# Mutating an antibody Fv against a Trypanosoma divalent cation tolerance protein

The target is a putative divalent cation tolerance protein from Trypanosoma: MFSVCYVTTPTSEVAREISRILVSSNKAACVNIVPSVTSVYRWEGQLCEEQECLMMIKTRTELLQEVIDSVKKNHPYSTPEVVSVPISSGSEEYLKWVEENTMPTSSNNNSGCSCR

The starting binder is an antibody Fv: VH: EVQLVESGGGLVQPGGSLRLSCAASGFNLKWYAMNWVRQAPGKGLEWVGEITSVLSGSTTHYAESVKGRFTISRDDSKNSLYLQMNSLKTEDTAVYYCARLENIGFRQSNKIYTLDPWGQGTTVTVSS VL: DIVMTQTPLSLSVTPGQPASISCKSSQSLVYSNGKNGLNWVLQKPGQSPQRLIYEASKRFSGVPDRFSGSGSGTDFTLKISRVEAEDVGVYYCMQTLTPPTFGQGTKLEIK

Here is the predicted structure of the unmutated complex.
């Protein structure tokens, strides 16, 4: 039903811009930006380390593909890190707020009828 | 899909001015160094200039043949690149391409650069 | 500026035969990560330039495997194992270590 999507960016400026795009288009309700993480990885046989920012994107699970596509379009990396985990539980009021502040889809409270 | 489309070419007299545009779609232009490359009739590709990414300070660099006459700028709100050409000469007659300098490495520190995409070009003719 | 020198400038090849193009740079094209900032670009007649090879030897997606690149540092080679009619055009080497510069181009024709 709800998910946190994780995205790393090279700078906070990139993270802020992507966050504004996601929130203003209602693809995400909230993005937290962790200003400094150390990314440790192997690339072409070498152990690499670099400082990045981490985005924590809260949205409905059904919007994850919209989030992924928007991140790819607006990210300076050719292969940006975009991964998600389901929210197994959360405060009921907060999760309701997330639903109310993301794009309406077939899953909202009025989706079962053309409440006309 | 990523795409670049040039426009603004035409016929102009020597000493005249012309402004070329390059509209980007499918990517955020400001994160990349953007380049102008030209090709005179029957000649090879010649780099004209660049504007670096916002993350690199949006600095401009030019080929010696155009320094002082050409100015590259970017409008982030329109996702567009511009080439202002002043004091045009007959030797500036060419097809003008815009091209994105892409880092196809895994992360910012893994620097492997290529030009992709290229636009289809816009023709500038400088003649009396 | 890094000067790129291609040889030959023109190449006439019987269909099905191999072709080889040399590119030399005025200074090393090796990045600090050990990779080469050398690209090959093809411009077919009436078209904009299109990508072929990056990192001296790696093909872009959709590029036939009859194209191969080799070399490192200052000396690079593009080979076409069996030339086809669709391969006609002008081949450029291009460095991306600094603001891009191009070789003079090699015009490939079918004889």
């Amino acid at each position: 039903m709800f998910s946190v999507c994780y995205v790393t960016t090279p700078t906070s400026e990139v993270a802020r811009e992507i966050s504004r795009i996601l929130v203003s288009s209602n693809k995400a309700a909230c993005v937290n930006i962790v200003p400094s993480v150390t990314s440790v990885y192997r690339w072409e046989g070498q152990l690499c380390e670099e400082q990045e920012c981490l985005m924590m994107i809260k949205t409905r699970t059904e919007l994850l593909q919209e989030v992924i596509d928007s991140v790819k379009k607006n990210h300076p990396y050719s292969t940006p890190e975009v991964v998600s985990v389901p929210i197994s539980s959360g405060s009921e009021e907060y999760l309701k707020w997330v639903e109310e502040n993301t794009m309406p889809t077939s899953s909202n409270n009025n989706s079962g009828c053309s409440c006309r | 899909e990523v795409q670049l489309v040039e426009s603004g070419g035409g016929l102009v007299q020597p000493g005249g001015s012309l402004r070329l545009s390059c509209a980007a779609s499918g990517f955020n232009l400001k994160w990349y160094a953007m380049n102008w490359v030209r090709q005179a009739p029957g000649k090879g590709l010649e780099w004209v200039g660049e504007i670096t990414s916002v993350l690199s300070g949006s600095t401009t660099h030019y080929a010696e043949s155009v320094k002082g006459r050409f100015t590259i700028s970017r409008d982030d709100s329109k996702n567009s690149l511009y080439l202002q050409m002043n004091s045009l000469k007959t030797e500036d007659t060419a097809v003008y391409y815009c091209a994105r300098l892409e880092n196809i490495g895994f992360r910012q520190s893994n620097k492997i650069y290529t030009l992709d995409p290229w636009g289809q070009g816009t023709t500038v003719t400088v003649s009396s | 500026d890094i000067v790129m020198t291609q040889t030959p400038l023109s190449l006439s090849v019987t269909p099905g035969q191999p072709a080889s193009i040399s590119c030399k740079s005025s200074q090393s094209l090796v990045y600090s990560n050990g990779k080469n900032g050398l690209n090959w670009v093809l411009q077919k007649p009436g078209q904009s330039p299109q990508r072929l090879i990056y990192e001296a030897s790696k093909r872009f997606s959709g590029v036939p495997d009859r194209f191969s690149g080799s070399g490192s540092g200052t000396d690079f080679t593009l080979k076409i194992s069996r030339v086809e009619a669709e391969d006609v055009g002008v081949y450029y080497c291009m460095q991306t270590l600094t603001p891009p510069t191009f070789g003079q181009g090699t015009k490939l024709e079918i004889k």

The target site spans helical residues E13, V14, E17, K73 and N74, a loop carrying P76, Y77 and S78, and strands where aromatic Y41 and W43 lie alongside acidic E50 and E52. CDR-H1 meets the helices, CDR-H3 covers the strands, and VL reaches target E44.

Structures and outcomes here are computed, not measured. Each step is compared with the parent, the best design so far. Binder residues carry VH or VL, and unprefixed residues belong to the target. Numbering is sequential along each chain.

## Step 1: VH F27Y/N28F

VH F27 grazes K73, while VH N28 hydrogen-bonds to E17 and pairs backbones with K73. Evaluated together, these mutations hurt predicted binding badly. No reliable pose emerges. Phenylalanine cannot replace the side-chain bond to E17, but either mutation could be responsible.

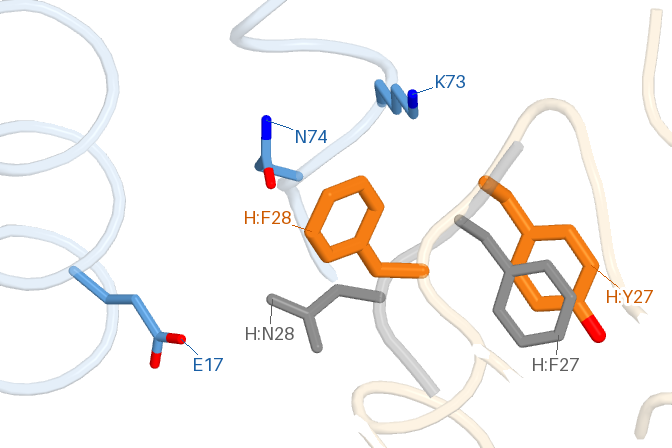
VH F27Y/N28F near E17, K73 and N74, with old side chains gray, new ones orange and target residues blue. Each close-up shows one of several predicted models, with close polar atoms joined by dashes; the text goes by what most predictions agree on, which may be fewer bonds.

## Step 2: VH W31N

VH W31 rests against E13, V14, E17 and P76 and hydrogen-bonds to the N74 backbone. The mutant is predicted to underperform the parent by far. It cannot be placed confidently, probably because asparagine is too small to bridge helix and loop as the indole does.

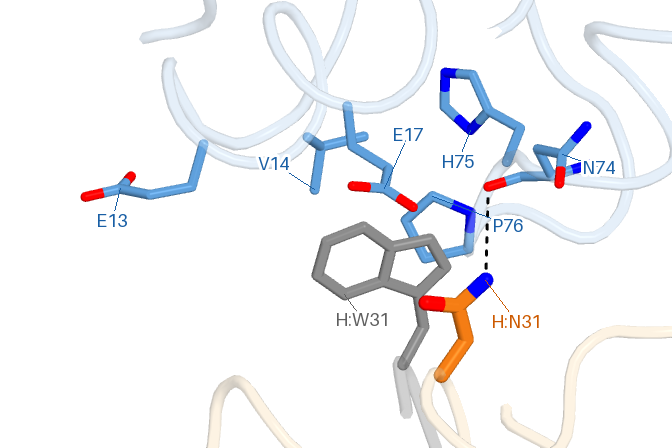
VH W31N with target E13, V14, E17, N74 and P76.

## Step 3: VH S109A/I112L

VH S109 hydrogen-bonds to E50, and VH I112 leans on W43. Against the parent, predicted binding is about equivalent, so neither mutation is kept. Alanine holds E50 through a backbone hydrogen bond and leucine still meets W43, which may explain the tolerance.

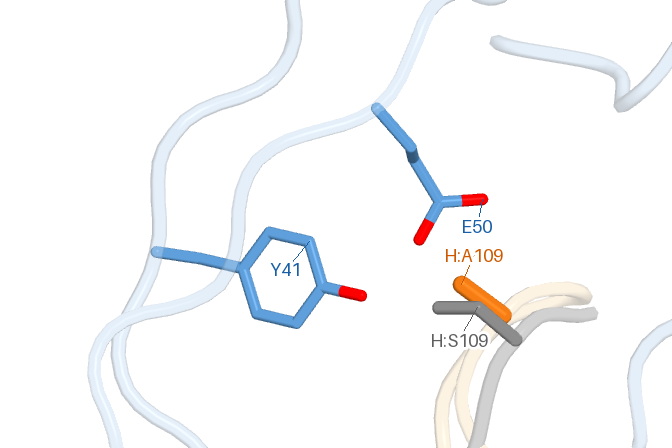
VH S109A with target Y41 and E50.

## Step 4: VH G105W and VL K58H

VH G105 brushes W43 and S78, and VL K58 forms a salt bridge with E44. If the binder takes on both mutations, its engagement will likely be severely impaired. The pose becomes uncertain. Tryptophan may crowd the loop, and mostly neutral histidine is a poor salt-bridge partner.

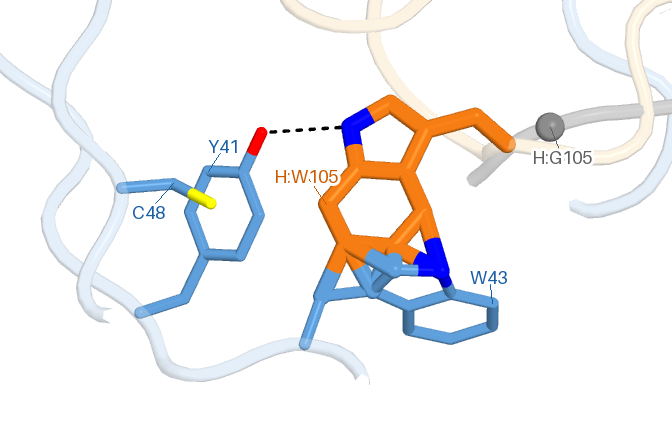
VH G105W with target Y41, W43 and C48.

## Step 5: VH W31N/R107M

VH W31 covers the helical patch. VH R107 lies against S39, Y41, E50 and Y77 and forms salt bridges with E52 and E81. With both mutations in place, predicted binding falls sharply. No dependable pose remains. VH W31N does this alone, so methionine's effect cannot be separated.

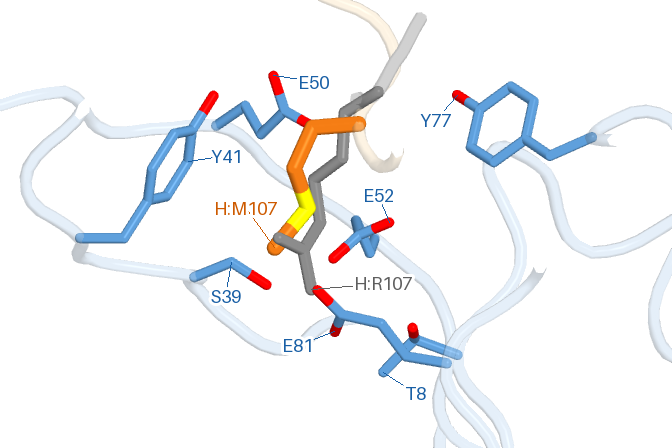
VH R107M with target Y41, E50, E52, Y77 and E81.

## Step 6: VH N28S/R107S

VH N28 bonds to E17, and VH R107 pairs with E52 and E81. On evaluation, the two serines greatly hurt modelled binding. The complex has no settled arrangement. Short, uncharged serine probably cannot serve the acids that arginine reaches, though VH N28S may contribute.

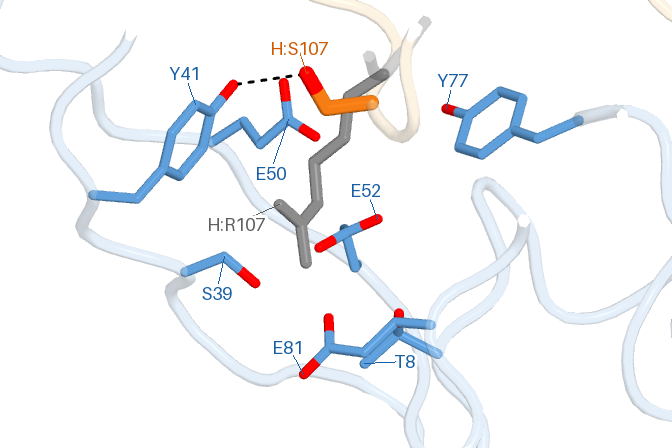
VH R107S with target Y41, E50, E52, Y77 and E81.

## Step 7: VH F106M/Q108H and VL E55K

VH F106 contacts Y41 and W43, VH Q108 touches P10, and VL E55 sits near the like-charged E44. The mutant is predicted to perform like the parent, which stays. VL K55 gains a salt bridge to E44 as VL K58 loses its own, perhaps an even trade. VH M106 keeps only W43, while VH H108 meets Y77 and makes a backbone hydrogen bond to E50.

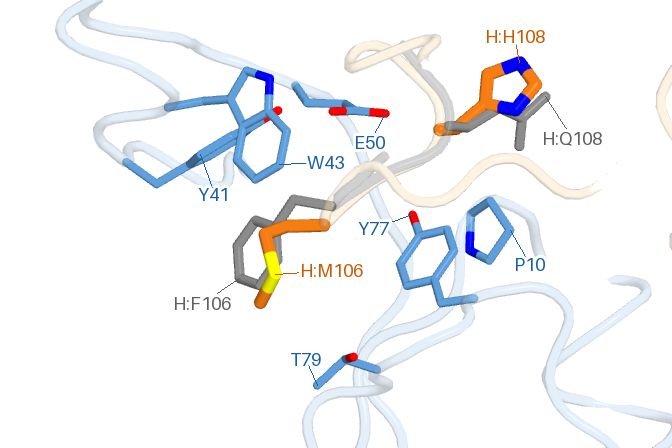
VH F106M/Q108H with target P10, Y41, W43, E50 and Y77.

## Step 8: VH R107H

VH R107 combines broad packing with salt bridges to E52 and E81. Relative to the parent, predicted binding is worse. Histidine hydrogen-bonds to both acids but packs only against Y41, suggesting that arginine's charge and reach matter.

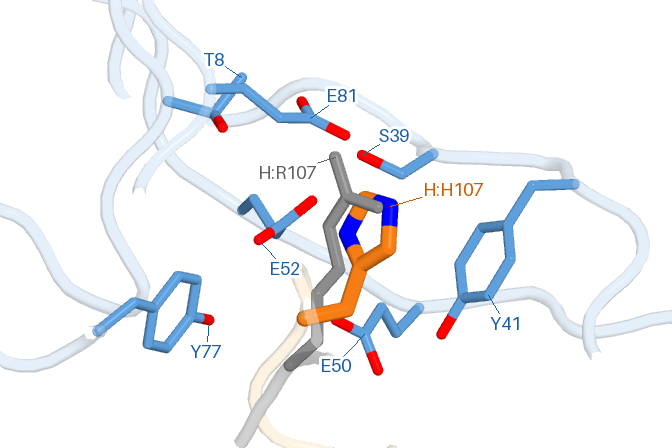
VH R107H with target Y41, E52 and E81.

## Step 9: VH F106L

VH F106 lies against Y41 and W43. If the binder takes on leucine here, its engagement will likely be enhanced, and this becomes the parent. Leucine touches the same two rings, so the contacts do not explain the gain. A smaller, branched hydrophobe may simply fit more easily.

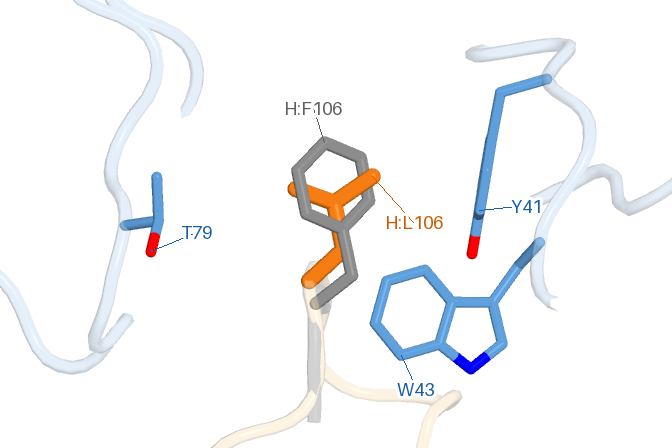
VH F106L with target Y41, W43 and T79.

## Step 10: VH N103D

VH N103 only skims S78. With aspartate in place, predicted binding falls steeply. No trustworthy pose results. So slight a contact cannot explain this, but added negative charge may be unwelcome near an acidic site, or may reshape CDR-H3.

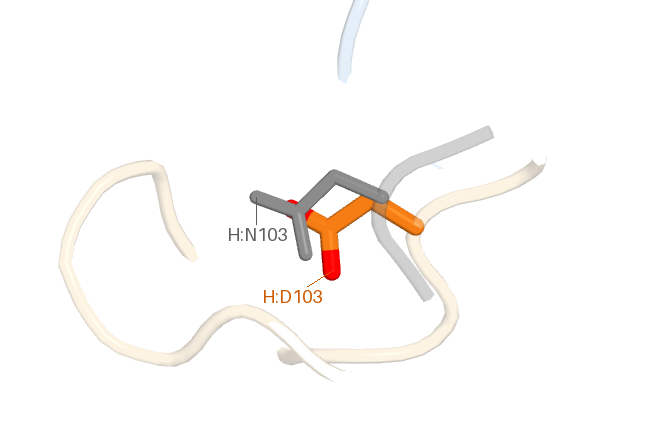
VH N103D, with no target residue close enough to be drawn.

## Step 11: VH W31N/Y32V/I104Q

VH W31 and VH Y32 both contact P76 and bond to the backbones of N74 and H75, respectively. VH I104 grazes S78. Evaluated as a set, the mutations hurt predicted binding severely. The binder has no reliable placement, and losing the tryptophan is probably reason enough.

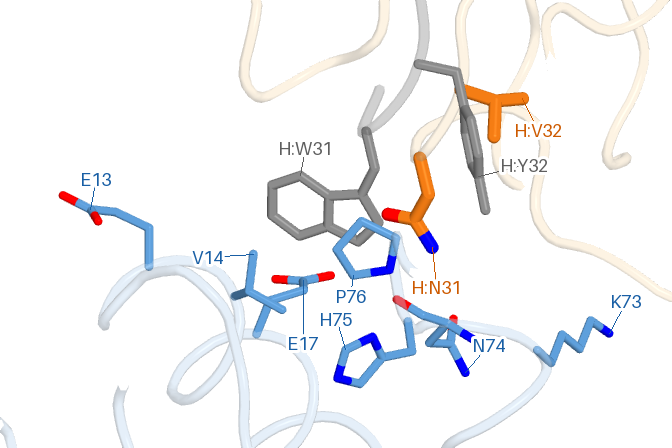
VH W31N/Y32V with target V14, E17, N74, H75 and P76.

## Step 12: VH L106S/R107H and VL K35L

VH L106 contacts Y41 and W43, VH R107 pairs with E52 and E81, and VL K35 forms a salt bridge with E44. The mutant is predicted to underperform the parent by a wide margin. Serine leaves both rings, histidine trades salt bridges for hydrogen bonds, and leucine touches E44 without pairing charges. These losses plausibly add up.

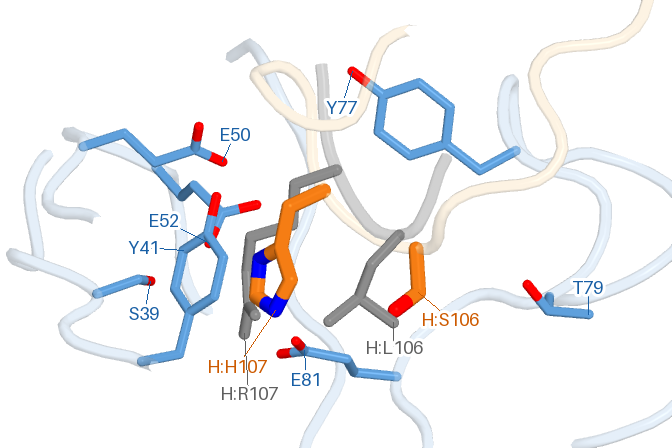
VH L106S/R107H with target Y41, E52, Y77, T79 and E81.

## Step 13: VH Y32H/I104L

VH Y32 rests on P76 and bonds to the H75 backbone, while VH I104 brushes S78. Compared with the parent, predicted binding is better, and both mutations carry forward. Histidine keeps P76 but loses the bond, and leucine remains peripheral. VH N103 gains a backbone hydrogen bond to S78, so the benefit may come from how the loop settles.

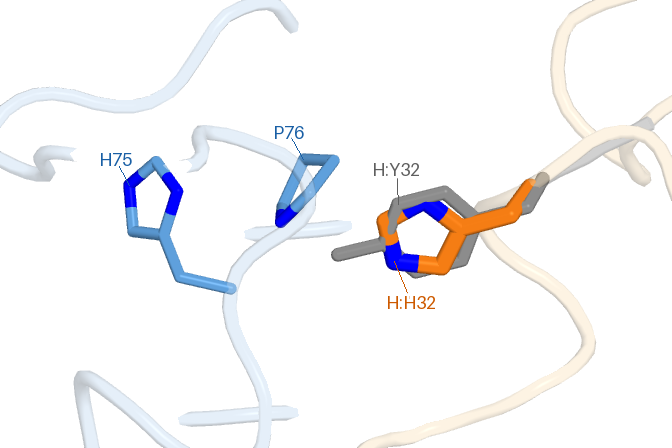
VH Y32H with target H75 and P76.

## Step 14: VH N110H and VL K35L

VH N110 hydrogen-bonds to Y41 and contacts both Y41 and W43, while VL K35 pairs with E44. If the binder adopts these mutations, its engagement will likely be greatly impaired. Histidine keeps asparagine's contacts, but VL L35 finds no steady partner, and Y41 loses contacts with VH L106 and VH S109. The larger ring may displace its neighbours, although neither mutation is tested alone.

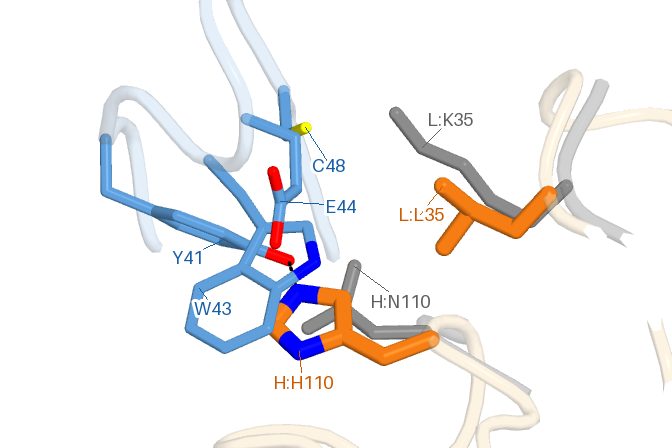
VH N110H and VL K35L with target Y41, W43 and E44.

## Step 15: VH Q108L/I112S and VL K35L

In this parent, VH Q108 meets Y77 through packing and a backbone hydrogen bond, VH I112 touches W43, and VL K35 pairs with E44. With the three mutations in place, predicted binding rises, giving a new parent. VH L108 spans P10 and Y77, VH S112 retains W43, and VL L35 contacts W43 and E44. Added nonpolar packing may outweigh the lost salt bridge, and the smaller serine may let VL L35 reach W43.

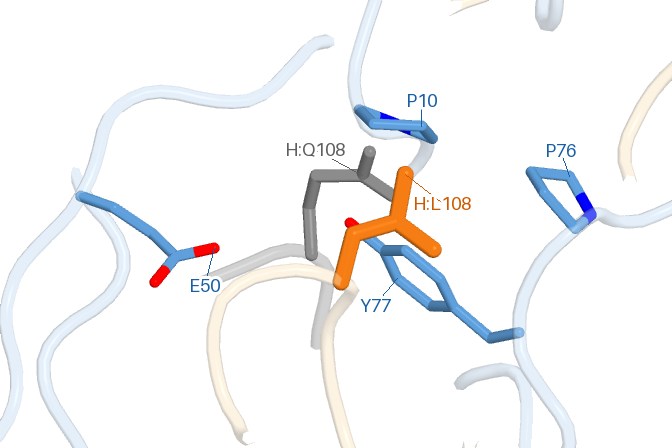
VH Q108L with target P10, E50, P76 and Y77.

## Step 16: VH F27E/L108R and VL E55D

VH F27 skims K73, VH L108 contacts P10 and Y77, and VL E55 lies near E44. The mutant is predicted to underperform the parent. Arginine keeps P10 and adds a backbone bond to E50 but gives up Y77. VH E27 stays marginal, VL D55 still faces a like charge, and VH N28 loses its bond to E17. The lost packing and bond may both contribute.

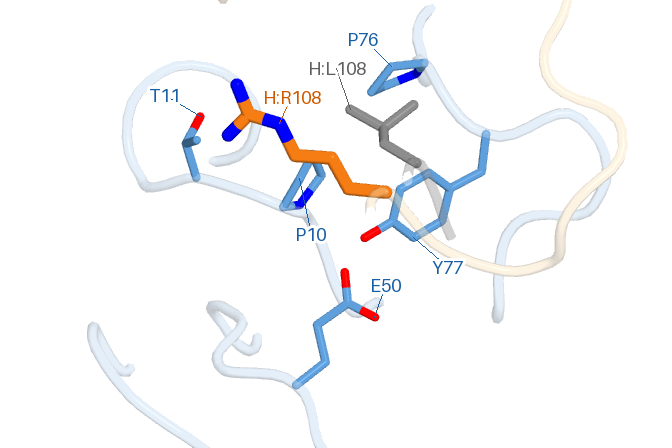
VH L108R with target P10, E50 and Y77.

## Step 17: VH L108I/N110L

VH L108 sits against P10 and Y77, while VH N110 contacts Y41 and W43 and hydrogen-bonds to Y41. Evaluated together, the mutations hurt predicted binding heavily. Both positions keep their packing partners, and isoleucine adds backbone bonds. However, leucine cannot hydrogen-bond to Y41, and W43 loses VH S112 and VL L35. This suggests, without isolating it, a role for the compact asparagine.

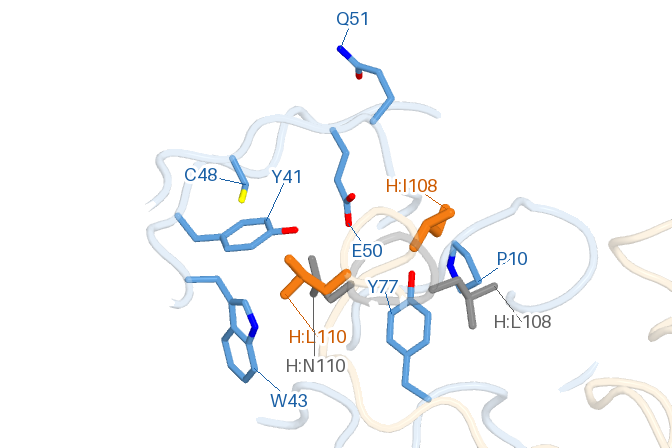
VH L108I/N110L with target P10, Y41, W43 and Y77.

## The final design

The best design comes from step 15 and carries VH Y32H/I104L/F106L/Q108L/I112S and VL K35L. It is predicted to bind far better than the start, with a confidently modelled interface.

Its sequence is: VH: EVQLVESGGGLVQPGGSLRLSCAASGFNLKWHAMNWVRQAPGKGLEWVGEITSVLSGSTTHYAESVKGRFTISRDDSKNSLYLQMNSLKTEDTAVYYCARLENLGLRLSNKSYTLDPWGQGTTVTVSS VL: DIVMTQTPLSLSVTPGQPASISCKSSQSLVYSNGLNGLNWVLQKPGQSPQRLIYEASKRFSGVPDRFSGSGSGTDFTLKISRVEAEDVGVYYCMQTLTPPTFGQGTKLEIK

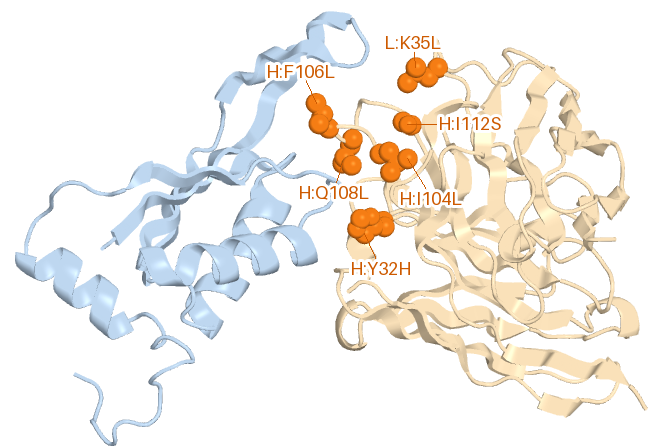
The final complex, with the target pale blue, the binder pale orange and side chains that differ from the start as orange spheres.

## What this target wants

The predictions favor two anchors, each supported by a single mutation: a broad tryptophan at VH 31 against V14 and P76, and a long, positive arginine at VH 107 reaching E52 and E81.

Around them, they favor moderate hydrophobes on the target's rings, with leucine at VH 106 and VL 35 against W43, and at VH 108 against P10 and Y77. Only the VH 106 gain is isolated, and VL K35L appears in an improvement only alongside VH Q108L/I112S. Histidine at VH 32 is likewise favored jointly with leucine at VH 104.

The predictions argue against asparagine at VH 31, histidine at VH 107 and aspartate at VH 103. On the weaker evidence of combined mutations, they also favor keeping VH N28 for E17, VH N110 for Y41 and VL K58 for E44, and avoiding bulk at VH 105.